# Reading substitutions in a minibinder against a pyridoxamine 5'-phosphate oxidase family protein

The target is a pyridoxamine 5'-phosphate oxidase family protein from Actinomycetes: MSADADTTTGNAEITEQDVRNKLTGILATTSIDLATSKDGVNWCSSAFFAHLDDDPFRLTLILESGGRTLEALRANPNVGIKVVSGGFTDPFAQGLATVEVRDPADREETFQALVQKEPMIEPFFATPVEALLVHVDWWRVTHVGAGWLPGRRLDRVSA

The starting design is a 63-residue minibinder with three helices: SDEYLKKRAKLYVEKYPKEMVKAMIEFLKFLVKNAKGYLSDESLEGIKKFKDFLVEAFKEKNQ

Predicted starting complex, target first:
């Protein structure tokens, strides 16, 4: 058996399922970074998030009603997203998405998904917040420590 | 609404262990005292209200 571990074999190739599994692990973390833009001015913020229906392309979160992030998203629903699971060499995911502000009648689904993931979010339901859906177009999953550089792209598949 | 928040506070006390509820109460006290300028006044008022309902529900369950 060859000891040259740097030789790429079929077993060493990254599959779509490998990328999905890695993404699942990344999305177990609690915070998502949002890159928003309004009138040529960029803003970067963070929010607690969950995904719906075990679908990594359907995220949900809350934002302060009068906050800069929501103001920017109402003017421009296109958002850059990033979820980090550790330091530079640990897995992270980036992507592009669009957002939708949820009807107040549908907010409970968002609150349930969030609190199920992190009970400490509960008090923030007492603040002036809006619930949002985040429709992810694609992810790019990077794991420098495992040699996933460049990152691996995963697109939403409507099948 | 106050009734919605009171209901959520009661459910929180019923669902989680005593020590977790105590930790939440202390965290909320910390936020109300220290997060002015980082959270809006309206947000802090909501948090304070939820904290008060949580304390009330905690006392009722543990009395």
């Amino acid at each position: 058996m060859s000891a040259d571990a740097d030789t790429t074999t079929g077993n060493a190739e990254i599959t779509e399922q490998d990328v999905r599994n890695k993404l699942t692990g990344i999305l177990a973390t609690t915070s998502i970074d949002l890159a928003t833009s309004k009138d040529g001015v960029n803003w970067c913020s963070s929010a607690f998030f969950a995904h719906l229906d075990d679908d990594p392309f359907r995220l949900t979160l809350i934002l302060e009603s009068g906050g800069r992030t929501l103001e920017a998203l109402r003017a421009n629903p296109n958002v850059g997203i990033k979820v980090v699971s550790g330091g530079f060499t640990d897995p992270f995911a980036q992507g592009l998405a669009t957002v939708e502000v949820r009807d107040p009648a549908d907010r409970e689904e968002t609150f349930q998904a969030l609190v199920q993931k992190e009970p400490m979010i509960e008090p923030f339901f007492a603040t002036p917040v809006e619930a949002l859906l985040v429709h992810v177009d694609w992810w790019r999953v990077t794991h420098v420590g495992a040699g996933w550089l460049p990152g691996r792209r995963l697109d939403r598949v409507s099948a | 609404s106050d009734e919605y928040l009171k209901k959520r506070a009661k459910l929180y006390v019923e669902k989680y262990p005593k020590e977790m509820v105590k930790a939440m109460i202390e965290f909320l006290k910390f936020l109300v005292k220290n997060a002015k300028g980082y959270l809006s006044d309206e947000s802090l008022e909501g948090i304070k209200k939820f904290k008060d309902f949580l304390v009330e529900a905690f006392k009722e369950k543990n009395q």

The site is a largely helical, nonpolar surface of the target. It runs from P119 and M120 through P123, F124, F125 and A126 into a loop at T127 and P128, and also includes F111, V115 and two acidic residues, E108 and E122. Throughout, residues numbered up to 63 are the binder's, and higher numbers are the target's.

At the start, binder helix 1 meets the acidic residues through Y4, R8 and Y12. The following loop and helix 2 cover P119, M120 and P123, while helix 3 reaches from E122 and P123 to the target's loop.

All structures and outcomes here are computed, with a structure prediction model's interface score taking the place of any assay. Each trial is compared with the reference, meaning the best design so far, and substitutions are carried forward only when a variant becomes the new reference.

## Trial 1: Y12M

Y12M, in helix 1, ranks far lower than the starting design. The tyrosine lies against target E122, whereas with methionine the binder cannot be placed on the target with confidence. Methionine is sizeable and nonpolar but also flexible, which suggests that the broad, rigid ring matters here. Y12 stays.

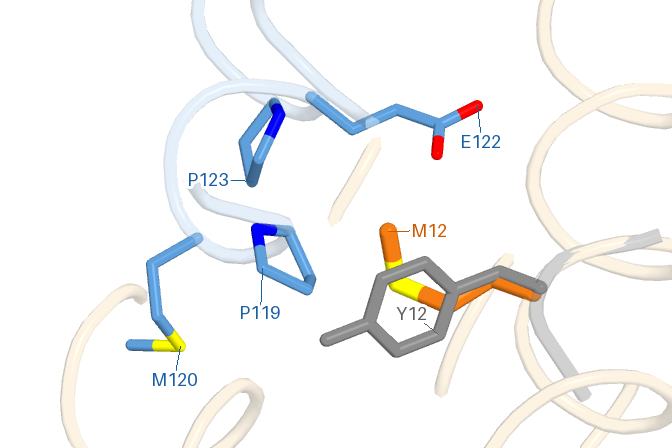
Y12M is shown with the old side chain in gray, the new one in orange, and target P119, M120, E122 and P123 in blue. Each close-up shows one of several predicted models, with close polar atoms joined by dashes; some don't hold up in repeat predictions, and the text doesn't count them.

## Trial 2: R8K and I47S

Together, R8K in helix 1 and I47S in helix 3 are predicted to be strongly deleterious. In the reference, R8 forms salt bridges with target E108 and E122 and rests on F125, while I47 touches T127. The variant has no reliable pose.

Lysine keeps the charge but lacks arginine's reach and its flat guanidinium group, which can engage carboxylates on different sides. Serine gives up the nonpolar bulk of isoleucine. Either loss could be responsible, and neither substitution is kept.

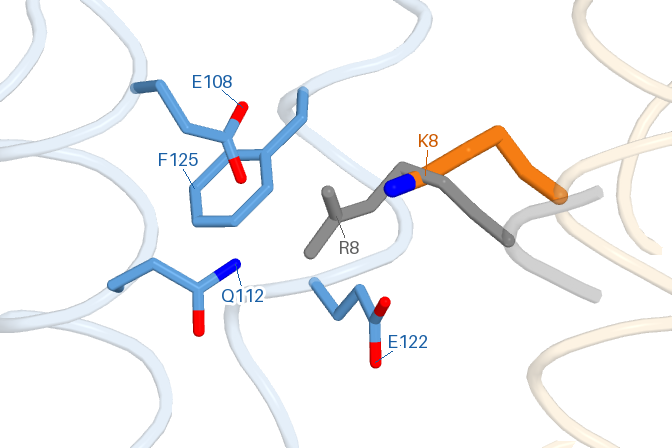
R8K is shown with target E108, Q112, E122 and F125.

## Trial 3: K7R

K7R is predicted to be neutral. Although this helix 1 position is next to R8, neither lysine nor arginine makes a lasting contact with the target. Successive side chains on a helix point about 100 degrees apart, so neighbors in sequence can have very different roles. The reference is unchanged.

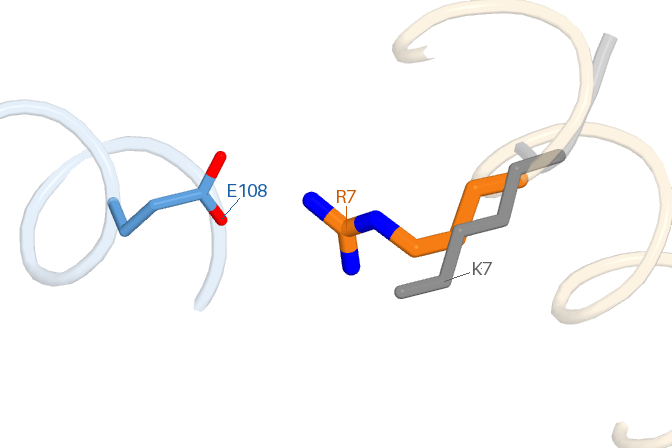
K7R is shown with target E108.

## Trial 4: Y16F

Y16F, in the loop after helix 1, ranks about level with the reference. Tyrosine rests on target P119. Phenylalanine keeps that contact and adds V115, and binder Y12 now reaches P119 as well. A ring without a hydroxyl is a reasonable match for valine and proline, but the added contacts bring no clear gain, so the substitution is not adopted in this trial.

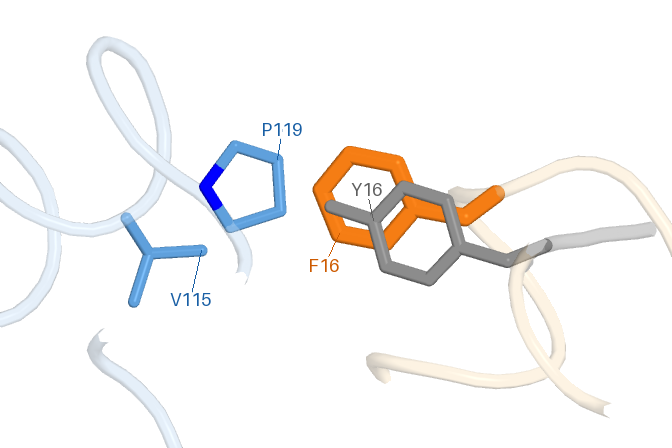
Y16F is shown beside target V115 and P119.

## Trial 5: V32I and G46N

The variant with V32I in helix 2 and G46N in helix 3 is far inferior by the score. Beforehand, V32 has no consistent target contact and G46 only grazes target A126. Afterward, the binder's placement is uncertain. Both substitutions add bulk, but these sparse contacts neither explain the drop nor show which one causes it. Both are discarded.

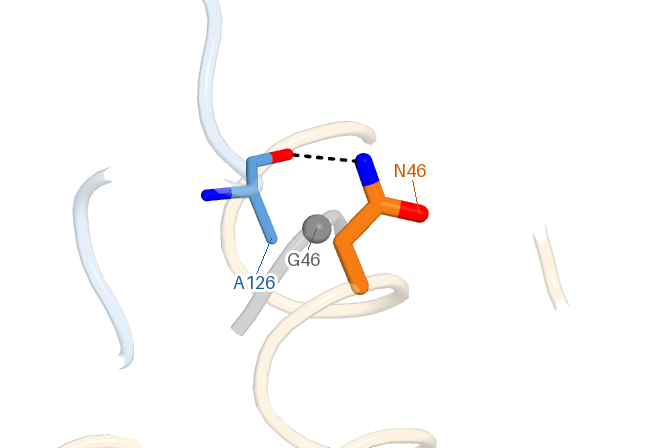
G46N is shown near target A126.

## Trial 6: L28S

L28S, in helix 2, is far superior by the score. Leucine sits against target P123, which the smaller serine only brushes. The gains appear elsewhere: binder F27, already touching M120, now also lies against P123 and F124, and Y4 adds packing against E108.

One reading is that leucine holds helix 2 slightly away from the surface, and that trimming it lets the neighboring aromatic ring settle onto the nonpolar patch. A residue can touch the target and still hinder a better fit. This variant becomes the reference.

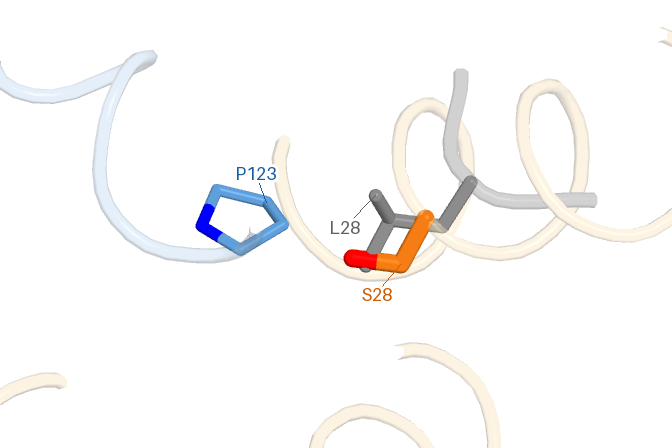
L28S is shown with target P123.

## Trial 7: Y4F

Y4F, early in helix 1, leaves the ranking essentially unchanged. Tyrosine hydrogen-bonds to target E108 and leans against it. Phenylalanine, lacking the hydroxyl, contacts F111 and F125 instead. Exchanging a polar interaction for aromatic packing appears to be a roughly even trade, and the reference still carries L28S alone.

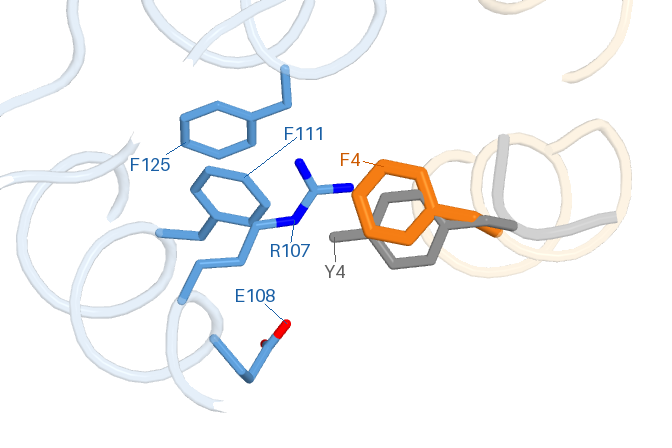
Y4F is shown among target R107, E108, F111 and F125.

## Trial 8: M24F

With M24F in helix 2, the design ranks far lower. In the reference, methionine fits against target M120, E122 and P123, in the middle of the site. The phenylalanine variant yields no dependable pose. Both side chains are hydrophobic, so shape is the likelier issue: methionine can bend to follow a surface that a rigid ring may fit less well. M24 is retained.

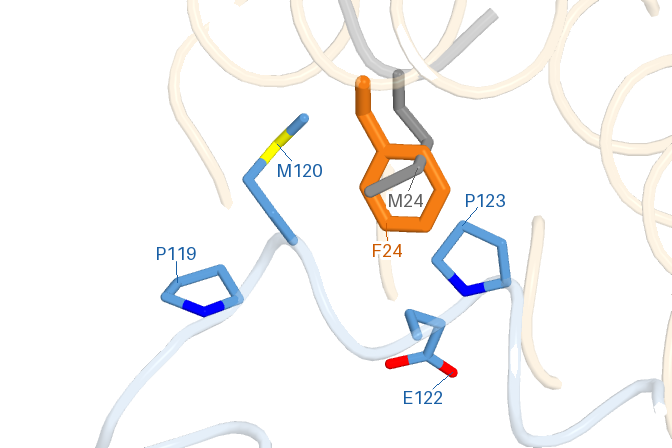
M24F is shown with target P119, M120, E122 and P123.

## Trial 9: Y16F

Y16F, now made alongside the inherited L28S, is again predicted to be neutral. As before, the loop residue keeps its contact with target P119 and extends to V115. The change in helix 2 evidently does not turn this extra contact into an advantage by itself, and the reference stands.

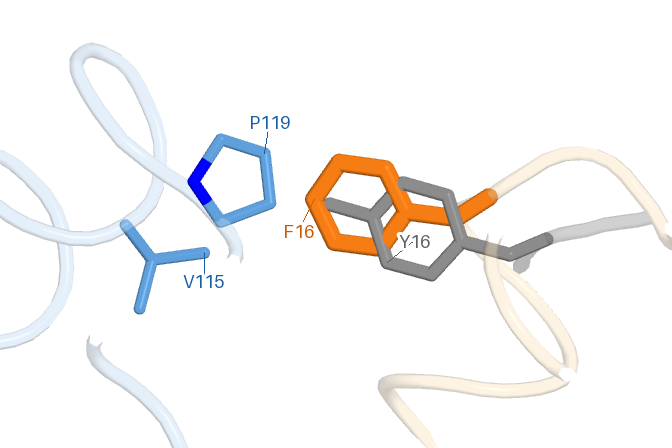
Y16F is shown with target V115 and P119.

## Trial 10: R8V and E42Q

Pairing R8V in helix 1 with E42Q in helix 3 is predicted to be highly deleterious. Valine is short and uncharged, so it cannot reproduce the salt bridges from R8 to target E108 and E122. Glutamine keeps the approximate shape of E42, which touches P128, but removes its charge.

No trustworthy pose emerges, and the pair is rejected. Losing arginine is the more obvious chemical explanation and agrees with trial 2, although neither trial isolates it.

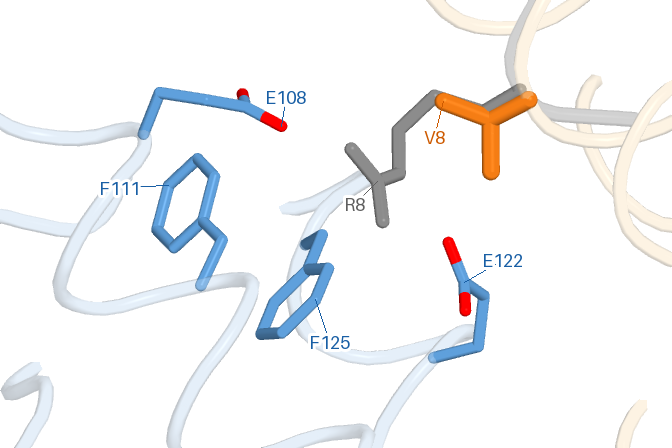
R8V is shown with target E108, F111, E122 and F125.

## Trial 11: S43I

S43I, in helix 3, is markedly inferior by the score. Serine lies against T127 in the target's loop, and with isoleucine the model no longer settles on a binding arrangement. A larger, branched side chain may not fit where the helix approaches that loop, or the serine's polarity may matter. The substitution is dropped.

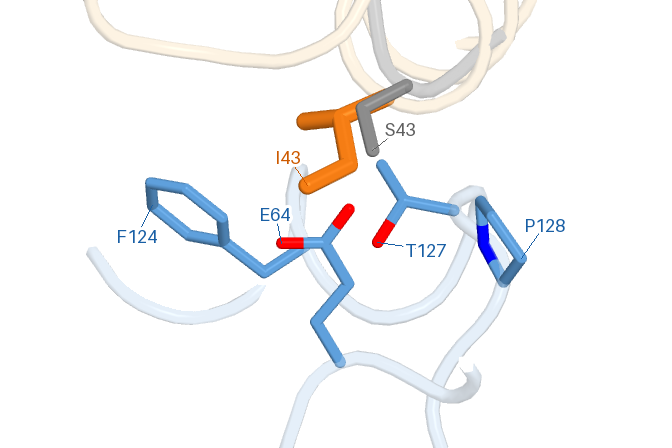
S43I is shown with target E64, F124, T127 and P128.

## Trial 12: S43F

S43F also ranks far below the reference. Replacing the serine beside target T127 with an aromatic ring again leaves the complex poorly defined. Branched and flat hydrophobic side chains fare alike, which supports the inference that this position suits something small or polar. S43 remains.

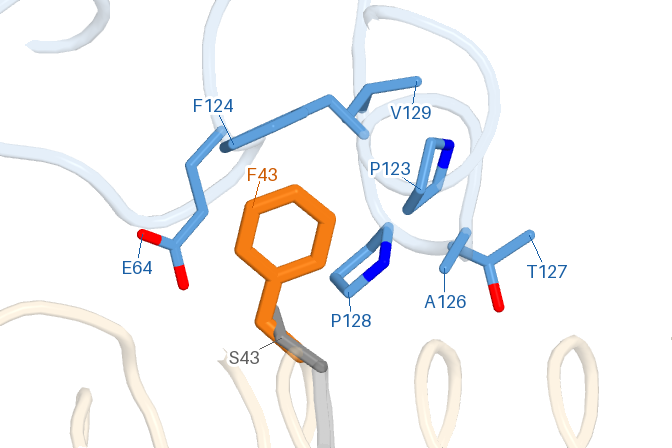
S43F is shown with target E64, P123, F124, A126, T127, P128 and V129.

## Trial 13: Y4F and Y16F

Combined, Y4F and Y16F are predicted to be beneficial. F4 exchanges the tyrosine's contacts with target E108 for packing against F111 and F125, while F16 covers V115 as well as P119. Binder R8 also gains packing against its salt-bridge partner E122.

Each substitution was neutral against this same reference, in trials 7 and 9, so the credit belongs to the pair. Two small gains in nonpolar packing may add up to a visible one, or together they may seat helix 1 a little better. The new reference carries Y4F, Y16F and L28S.

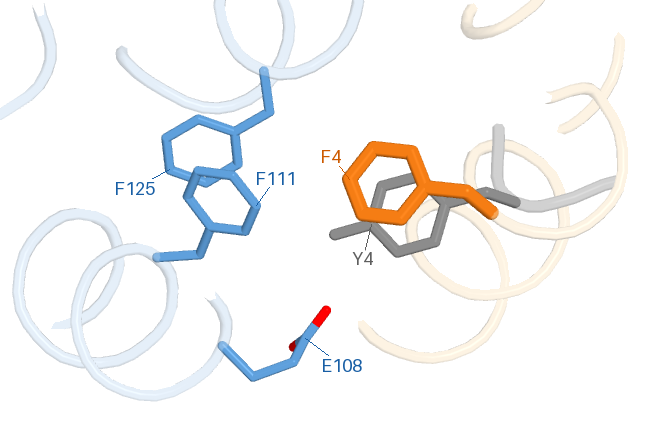
Y4F is shown with target E108, F111 and F125.

## Trial 14: Y12L and L31R

Y12L in helix 1 with L31R in helix 2 ranks far lower than the new reference. Before the change, Y12 spans target P119 and E122, and L31 sits on P123 and F124. The variant cannot be positioned reliably. It both removes a ring from position 12 and brings a charge to a nonpolar patch, and either could be costly. Neither substitution goes forward.

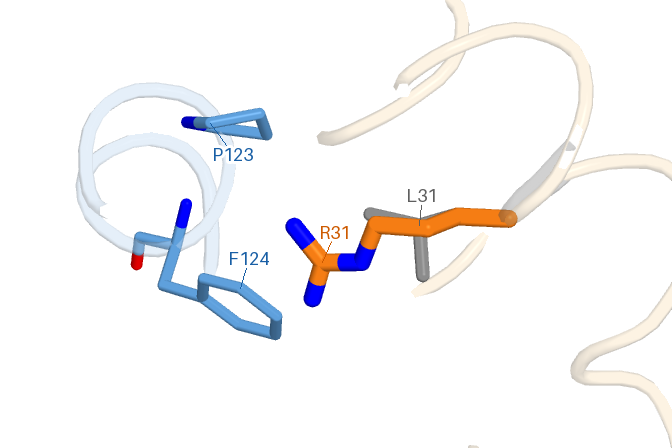
L31R is shown with target P123 and F124, with the variant laid onto the earlier design's pose.

## Trial 15: Y12T and G46N

The combination of Y12T and G46N is inferior by the score. Threonine loses the tyrosine's contact with target P119 and scarcely reaches E122. On helix 3, N46 lies against A126 and hydrogen-bonds to its backbone, so asparagine can be accommodated there, at least in this variant.

Elsewhere, binder M24 gains contacts with P119 and E122, but F4 leaves F125, and both F27 and L31 leave P123. The new hydrogen bond apparently does not make up for the lost packing, though the effects of the two substitutions cannot be separated. The reference holds.

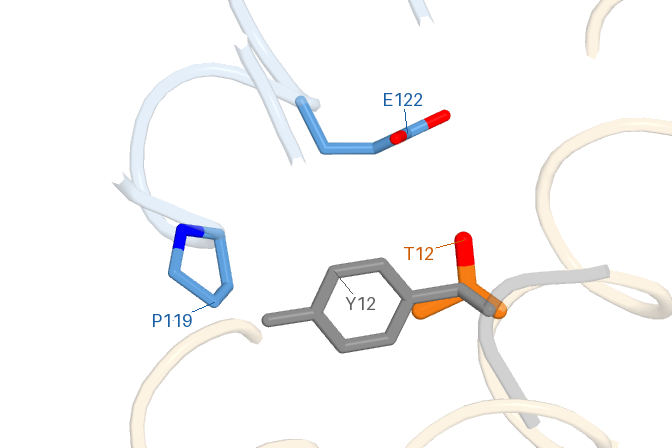
Y12T is shown beside target P119 and E122.

## Trial 16: V55I

V55I, late in helix 3, makes no appreciable difference to the ranking. Neither valine nor isoleucine consistently touches the target, and a neutral result is unsurprising for a conservative change away from the interface. V55 is kept.

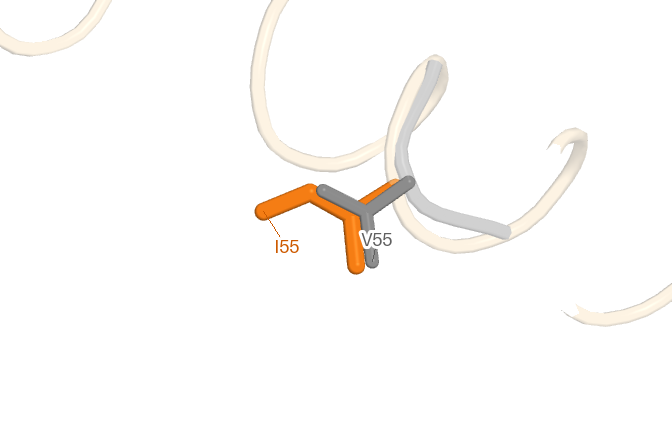
V55I is shown with no target residue close enough to be drawn.

## Trial 17: Y12V and M24F

Y12V together with M24F is predicted to be strongly deleterious. Valine, like threonine, loses target P119 and only skims E122. F24 contacts P119, M120 and E122 but gives up the methionine's contact with P123. Binder F50 gains A126, while packing is lost between F4 and F125, R8 and E122, and L31 and P123.

The new ring may occupy some of the space vacated by Y12, which could explain why a pose forms here but not in trial 8. Even so, it does not appear to replace the original tyrosine and methionine arrangement, and the variant is set aside.

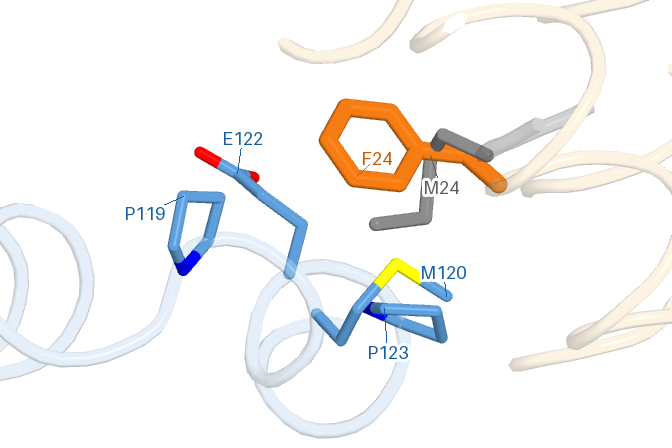
M24F is shown among target P119, M120, E122 and P123.

## The final design

The best design comes from trial 13. It carries Y4F, Y16F and L28S, ranks far higher than the start, and has a confidently predicted interface.

Its sequence is: SDEFLKKRAKLYVEKFPKEMVKAMIEFSKFLVKNAKGYLSDESLEGIKKFKDFLVEAFKEKNQ

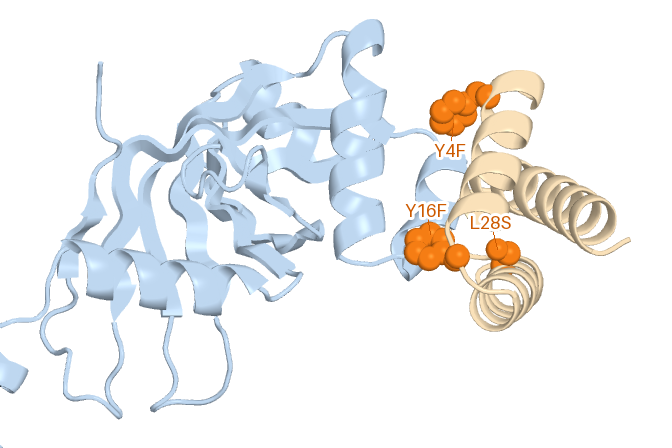
The whole final complex is shown with the target in pale blue, the binder in pale orange, and the side chains that differ from the start as orange spheres.

## What this target wants from a binder

The predictions favor close nonpolar coverage of target P119, M120, P123 and F124. Binder M20, M24, F27 and L31 supply it from helix 2, supported by I47 and F50 from helix 3. Flexible methionine is preferred to phenylalanine at position 24. At position 28, serine is much preferred to leucine, probably because it lets F27 settle onto the target.

Along helix 1, the favored design has arginine at position 8 to bridge target E108 and E122, although this residue was only ever changed alongside another. It has tyrosine at position 12 to span P119 and E122, with L5 touching A126 and K15 hydrogen-bonding to Q116. Phenylalanines at positions 4 and 16 extend the packing to F111, F125 and V115, and are predicted to help as a pair.

The predictions argue against large hydrophobic residues in place of S43, beside the target's loop, and against nonaromatic replacements for Y12. With less certainty, since the evidence comes from paired substitutions, they also discourage replacing R8, shrinking I47, enlarging G46 or putting a charge at position 31.